Q: What is the target, and where does the binder sit?

A: It is a RelE/ParE family toxin from a type II toxin-antitoxin system. The site spans a helical surface and an adjoining strand. All structures and outcomes here come from prediction, not measurement.

Q: The target sequence is: MEFYSVLLKPSVEKDFRGLPKAILSRVFSAIENLGEEPFPSKAAKLEGMDRTFRIRIGDYRIIYEVEKTKKVITILYVRHRREVYRRF

The starting 79-residue minibinder is: MEKTKREKAIEFLEELREKARKNGLLSEEMDKDFDRALSKIRRGGSSRLYVLQVVFYYKDELSKVMDEELKKQYREVVQ

Predicted structure:
Amino acid sequence: MEFYSVLLKPSVEKDFRGLPKAILSRVFSAIENLGEEPFPSKAAKLEGMDRTFRIRIGDYRIIYEVEKTKKVITILYVRHRREVYRRF
Amino acid sequence: MEKTKREKAIEFLEELREKARKNGLLSEEMDKDFDRALSKIRRGGSSRLYVLQVVFYYKDELSKVMDEELKKQYREVVQ
């Protein structure tokens, strides 16, 4: 059993404010589980980004980084799928 | 002697729960969720993660009891 430290960027608090309660519950469960399993089968690596992954929760995405050496997971964003990919 | 972030988080959640109880806003389910969050924090879990989990999951109830002192304590824990 291997435990990763889970950190959240300050901006993630703002992201939580916009989430429906049912989504919020699933998001917290997924984040908690990342401490025990940083590469769950549901996670997908983001194209063109190093060490960055996403987990799908309904129409929302948890975007996170994994640093294996320090055993740290950093939650970067929790946003609607449209907002994650709007840059392009 | 300054309190650690962990000690501040525990104090915040305990005081917030008591305020919710006194105002008739603490359901059995919410009380159990406070207990779980406190247990996780005491065992080395992320204080910020578990404080945010409780506060945002129960924001409808807890916003009604968050006075200025509790808001100050909250900011000290999540910043």

How do they meet?

A: Binder helix 3 lies across target L8, E13, F16, R17, K21, F28 and I31, while helix 2 reaches E32 and helix 4 reaches E13. Target residues named here are numbered 32 or below, and binder residues 36 or above. Each design is compared with the template, the best design so far.

Q: What do L52Q in helix 3 and Y74K in helix 4 do?

A: The pair is computed to be strongly unfavorable. L52 packs against target E13, F16 and F28; glutamine hydrogen-bonds to E13 but loses F16. K74 keeps neither the packing nor the hydrogen bond that tyrosine has with E13. Either loss could matter.

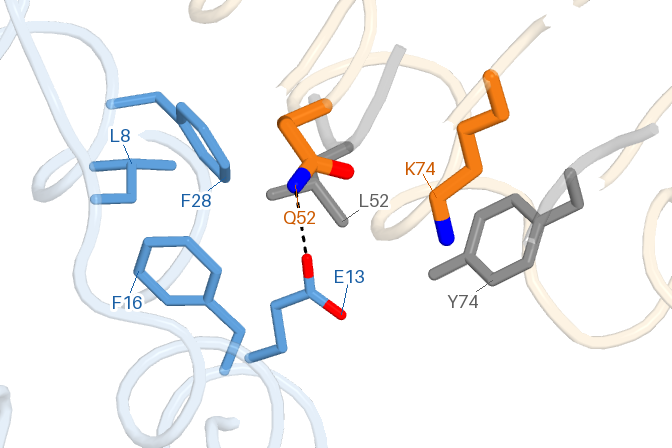
L52Q and Y74K near target E13, F16 and F28, with old side chains gray, new ones orange and target residues blue. Throughout, dashed lines are the polar contacts of just the one model drawn; the text follows the consensus of the predictions, so the two can differ.

Q: How about F56Y, Y57F and K59E, all in helix 3?

A: These are computed to be highly unfavorable. In the template, F56 lies against target E13, F16 and R17, Y57 meets K21, and K59 hydrogen-bonds to the R17 backbone. The new design has no reliable placement, so its contacts cannot explain the result.

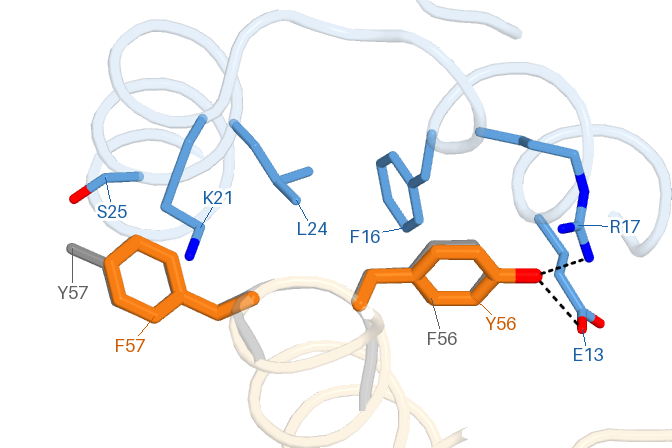
F56Y and Y57F beside target F16, R17 and K21.

Q: And R36Q, R48V and R75W, in helices 2, 3 and 4?

A: This set is computed to be strongly favorable and becomes the template. Q36 gives up a salt bridge to target E32. V48 loses arginine's hydrogen bond to the L8 backbone but still packs on L8, and W75 adds a contact with E13. Binder S46 now hydrogen-bonds to the V6 backbone, L49 reaches E32 and F56 reaches L24. Compact valine may seat the helix better, though no swap is isolated.

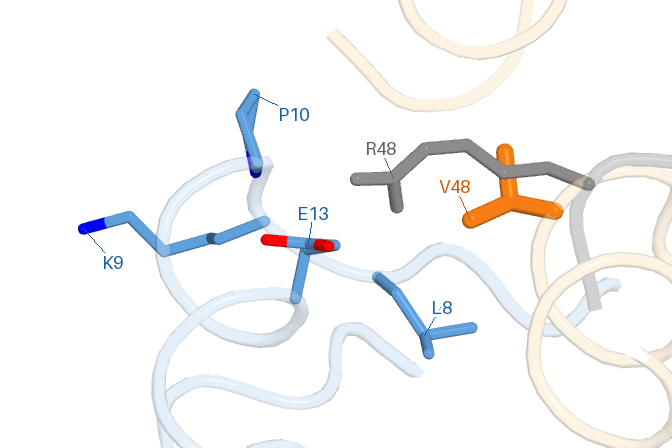
R48V near target L8 and P10.

Q: What comes of V48A, F56Y and E68P?

A: Together they are computed to be very unfavorable. Alanine falls short of target L8. Y56 gains hydrogen bonds to E13 and R17 but leaves L24. Position 68 has no stable target contact before or after, although proline could disturb helix 4.

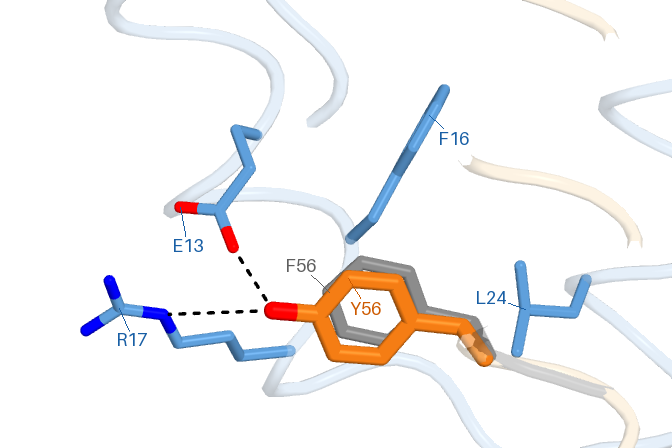
F56Y among target E13, F16, R17 and L24.

Q: What about Q53N and Y57T in helix 3?

A: They are computed to be favorable, and both carry forward. N53 rests on target F28 as glutamine does. T57 keeps the backbone hydrogen bond with K21 but not the packing, and binder F56 loses L24. These contacts do not account for the gain.

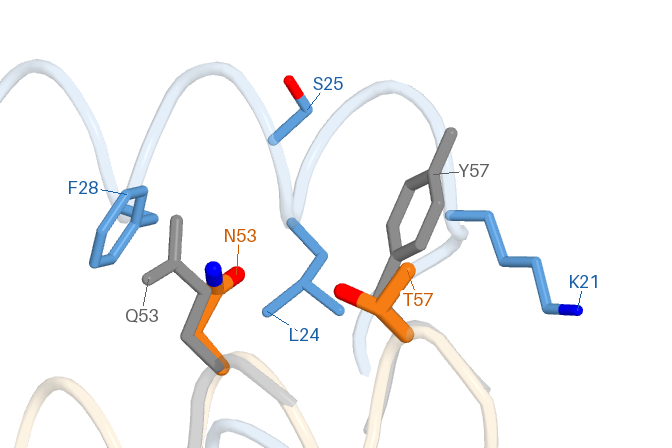
Q53N and Y57T near target K21 and F28.

Q: How do V48A and K59G fare?

A: The result is computed to be strongly unfavorable. Alanine again loses target L8, and glycine removes a faint contact with R17. Binder L52 and F56 gain F28 while Y50 loses it. Both designs with A48 suggest that it is too small, though glycine may also loosen helix 3.

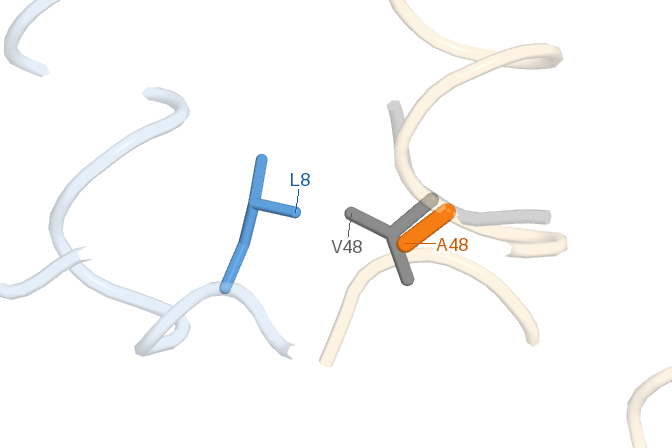
V48A beside target L8.

Q: What happens with N53Y, F56Y, T57Y and Y74K?

A: The combination is computed to be favorable, making it the template. Y53 covers target L24 as well as F28. Y56 keeps the phenylalanine's packing and hydrogen-bonds to E13. Y57 packs on K21 in place of the backbone bond, and K74 trades tyrosine's contacts with E13 for a salt bridge. Binder L49 gains F16 and K59 bonds to the R17 backbone, while W75 leaves E13. Broader aromatic cover plausibly helps. F56Y and Y74K also appear in earlier unfavorable designs, so their companions seem to matter.

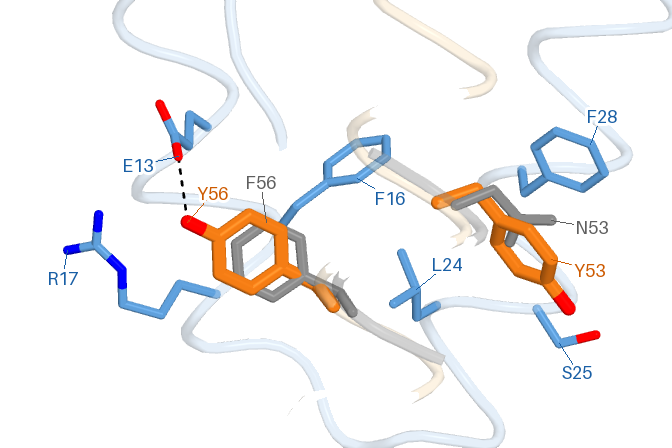
N53Y and F56Y against target E13, F16, L24 and F28.

Q: And Y56K with K59Q?

A: That is computed to be highly unfavorable. K56 only grazes target F16, R17 and L24, losing the ring's packing and its bond to E13. Q59 lets go of the R17 backbone, though binder Y57 regains its backbone bond with K21. A flexible, charged lysine probably replaces a broad ring poorly.

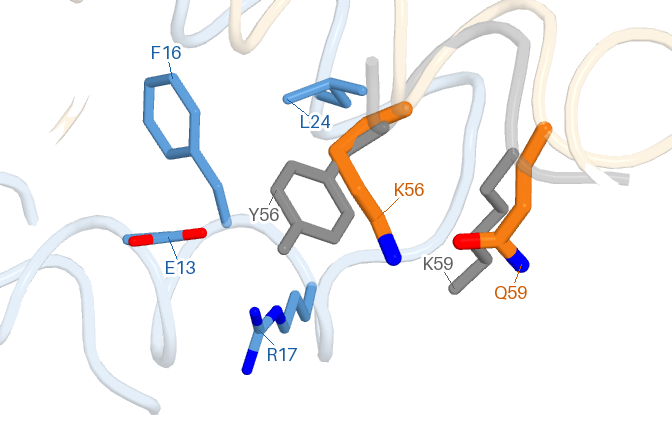
Y56K and K59Q near target E13, F16 and R17.

Q: What do L49F, Y53Q, Y56F and Y57I do to helix 3?

A: This group is computed to be strongly unfavorable. F49 loses target F16, Q53 loses L24, and F56 loses the E13 hydrogen bond while gaining L24 and F28. I57 moves from K21 to L24, S25 and F28. Binder S46, V48 and Y50 stop packing on V6, L8 and F28, respectively. New contacts at one end of the helix apparently fail to offset losses at the other.

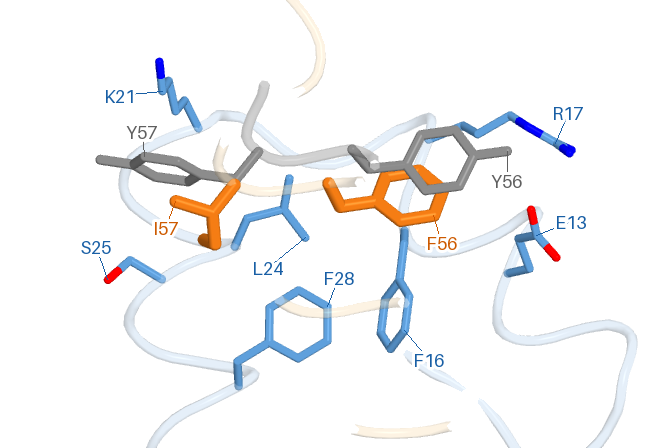
Y56F and Y57I near target F16, K21, L24 and F28.

Q: How about L52M, Y53F and V78Y?

A: They are computed to be very unfavorable. In the template, L52 sits against target E13 and F16, Y53 covers L24 and F28, and V78 in helix 4 brushes P10 and E13. The new complex is too uncertain to show what changes.

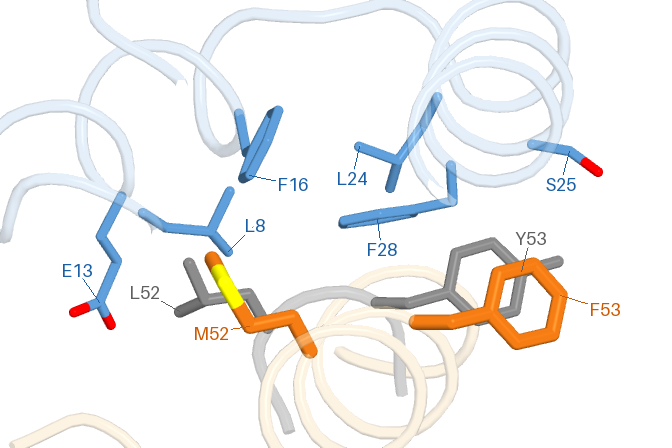
L52M and Y53F near target F16, L24 and F28.

Q: What follows from L38I, Y53F and K74F?

A: The change is computed to be about neutral, and the template stays. Position 38 in helix 2 has no stable target contact either way. F53 keeps target F28 but not L24. F74 replaces the E13 salt bridge with packing, joined by binder W75. Neither that bridge nor the hydroxyl at 53 seems essential here.

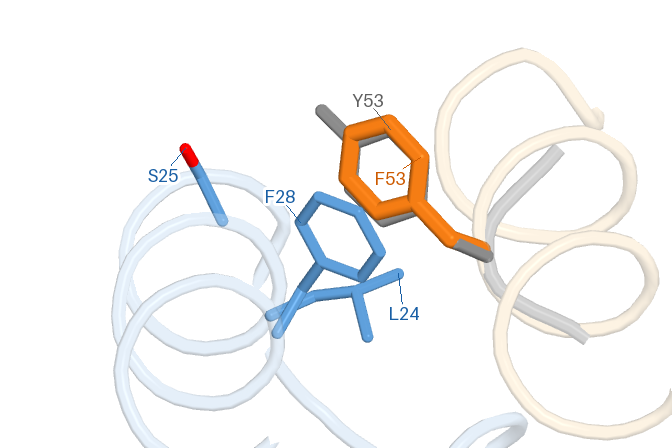
Y53F beside target L24, S25 and F28.

Q: And S46L, in the loop before helix 3, with L52E?

A: This pair is computed to be strongly unfavorable. No dependable pose emerges, so any reason is tentative. Leucine lacks the hydroxyl that lets serine bond to the target V6 backbone, and glutamate would put a negative charge beside E13 and nonpolar F16.

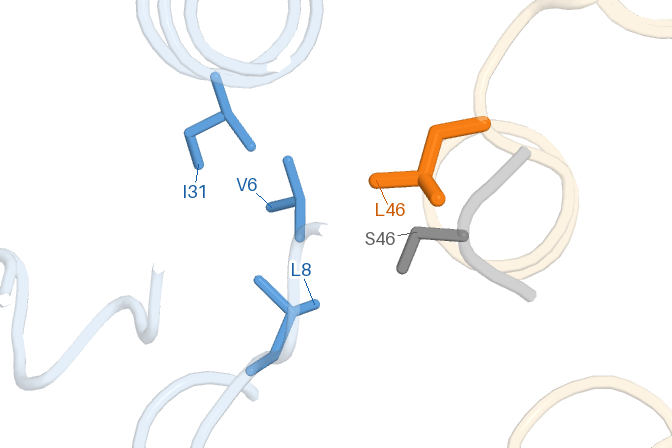
S46L near target V6, L8 and I31.

Q: What about V48I, Y53H and Q79I?

A: These are computed to be unfavorable. I48 still packs on target L8, H53 still meets L24 and F28, and terminal residue 79 still just brushes P10. Binder W75 even regains E13, so the contacts leave the decline unexplained.

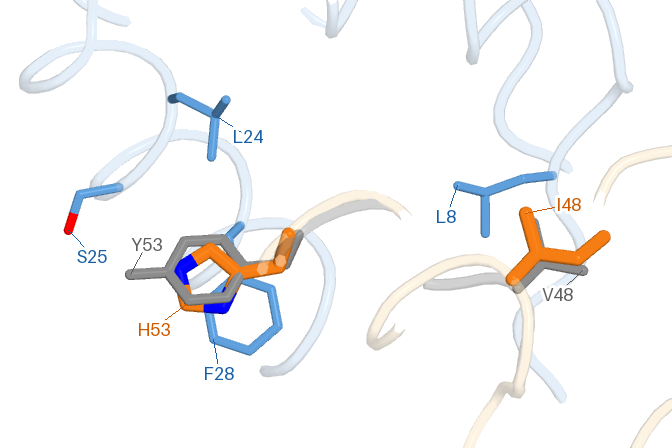
V48I and Y53H near target L8, L24 and F28.

Q: How do V48I, Y53R and Y56F fare?

A: The trio is computed to be highly unfavorable. I48 hardly reaches target L8. R53 keeps F28 and forms a salt bridge with E32 but leaves L24, and F56 cannot hydrogen-bond to E13. Binder L49 loses F16 and Y50 loses F28. The new bridge seems not to repay these losses.

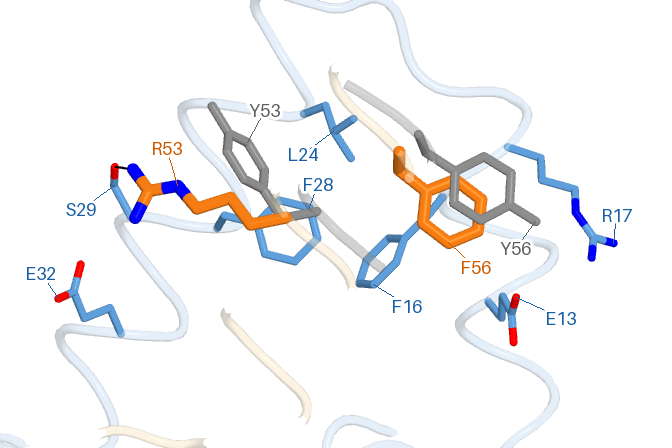
Y53R and Y56F near target E13, F16, F28 and E32.

Q: What comes of L49F and Y57M?

A: They are computed to be strongly unfavorable. M57 touches target K21, L24 and S25, more than tyrosine does, but F49 loses F16 and binder Y53 loses L24. As in the other L49F design, binder S46 and V48 stop packing on V6 and L8. The bulkier ring may push this end of the helix off the strand.

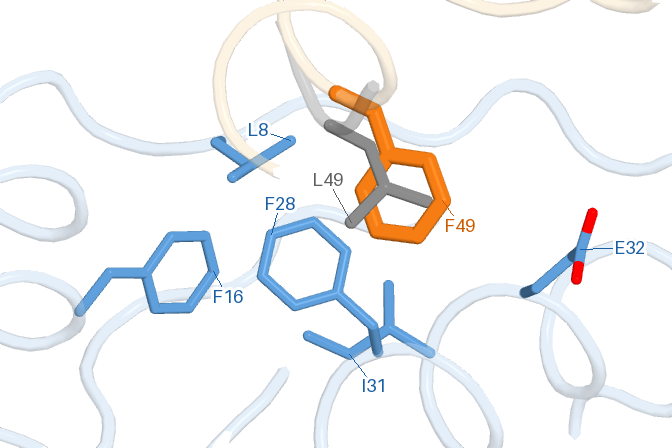
L49F among target L8, F16, F28 and I31.

Q: And Y50A, Y53F and K74E?

A: The outcome is computed to be very unfavorable. A50 loses tyrosine's packing on target F28 and E32 and its hydrogen bond to E32. F53 trades L24 for S25. E74 loses the salt bridge and may be repelled by E13. Binder S46 and V48 also release the strand. Since Y53F appears in a neutral design, the other swaps are likelier causes.

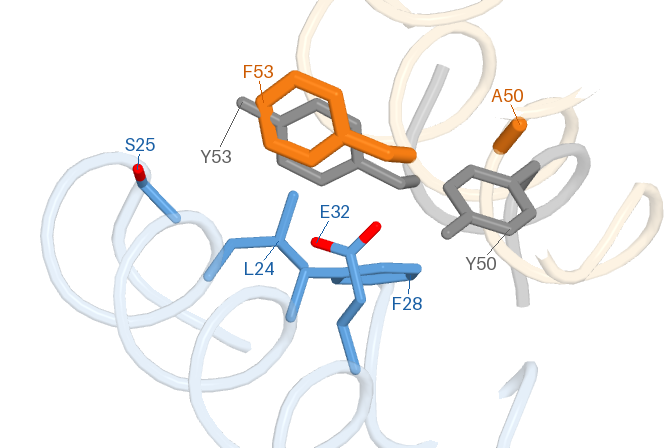
Y50A and Y53F near target S25, F28 and E32.

Q: Which design is best overall?

A: The standing template, computed to be far more favorable than the start, with a confidently predicted interface. It carries R36Q, R48V, Q53Y, F56Y, Y74K and R75W, with tyrosine restored at 57.

Its sequence is: MEKTKREKAIEFLEELREKARKNGLLSEEMDKDFDQALSKIRRGGSSVLYVLYVVYYYKDELSKVMDEELKKQKWEVVQ

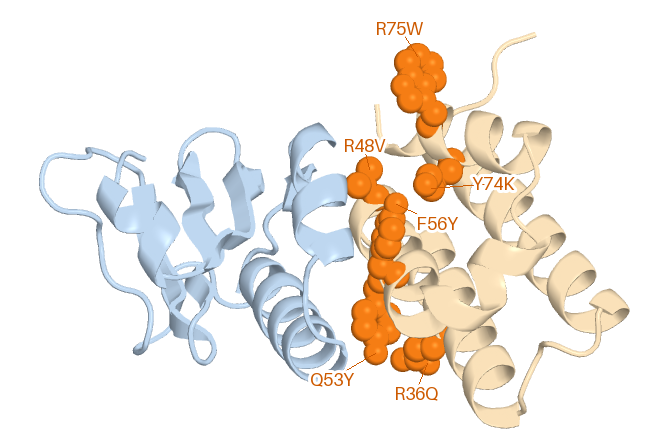
The whole final complex, with the target pale blue, the binder pale orange and side chains that differ from the start as orange spheres.

Q: What does this target want from a binder?

A: The predictions favor a helix with closely fitted nonpolar side chains: V48 on target L8, L49 among L8, F16, F28 and I31, and L52 against F16. Tyrosines at 50, 53 and 56 extend the cover, with Y50 hydrogen-bonding to E32 and Y56 to E13, while Y57 rests on K21. At the edges, S46 and K59 bond to the target backbone, and K40 and K74 pair with E32 and E13, although 74 also appears to tolerate an aromatic ring.

Because the swaps come in groups, the cautions are inferences. The predictions disfavor designs with alanine at 48 or 50, isoleucine at 48, phenylalanine at 49, replacements for L52, lysine at 56, or glutamate facing target E13. Added contacts seem to bring little when the binder loses its modelled hold on V6 and L8.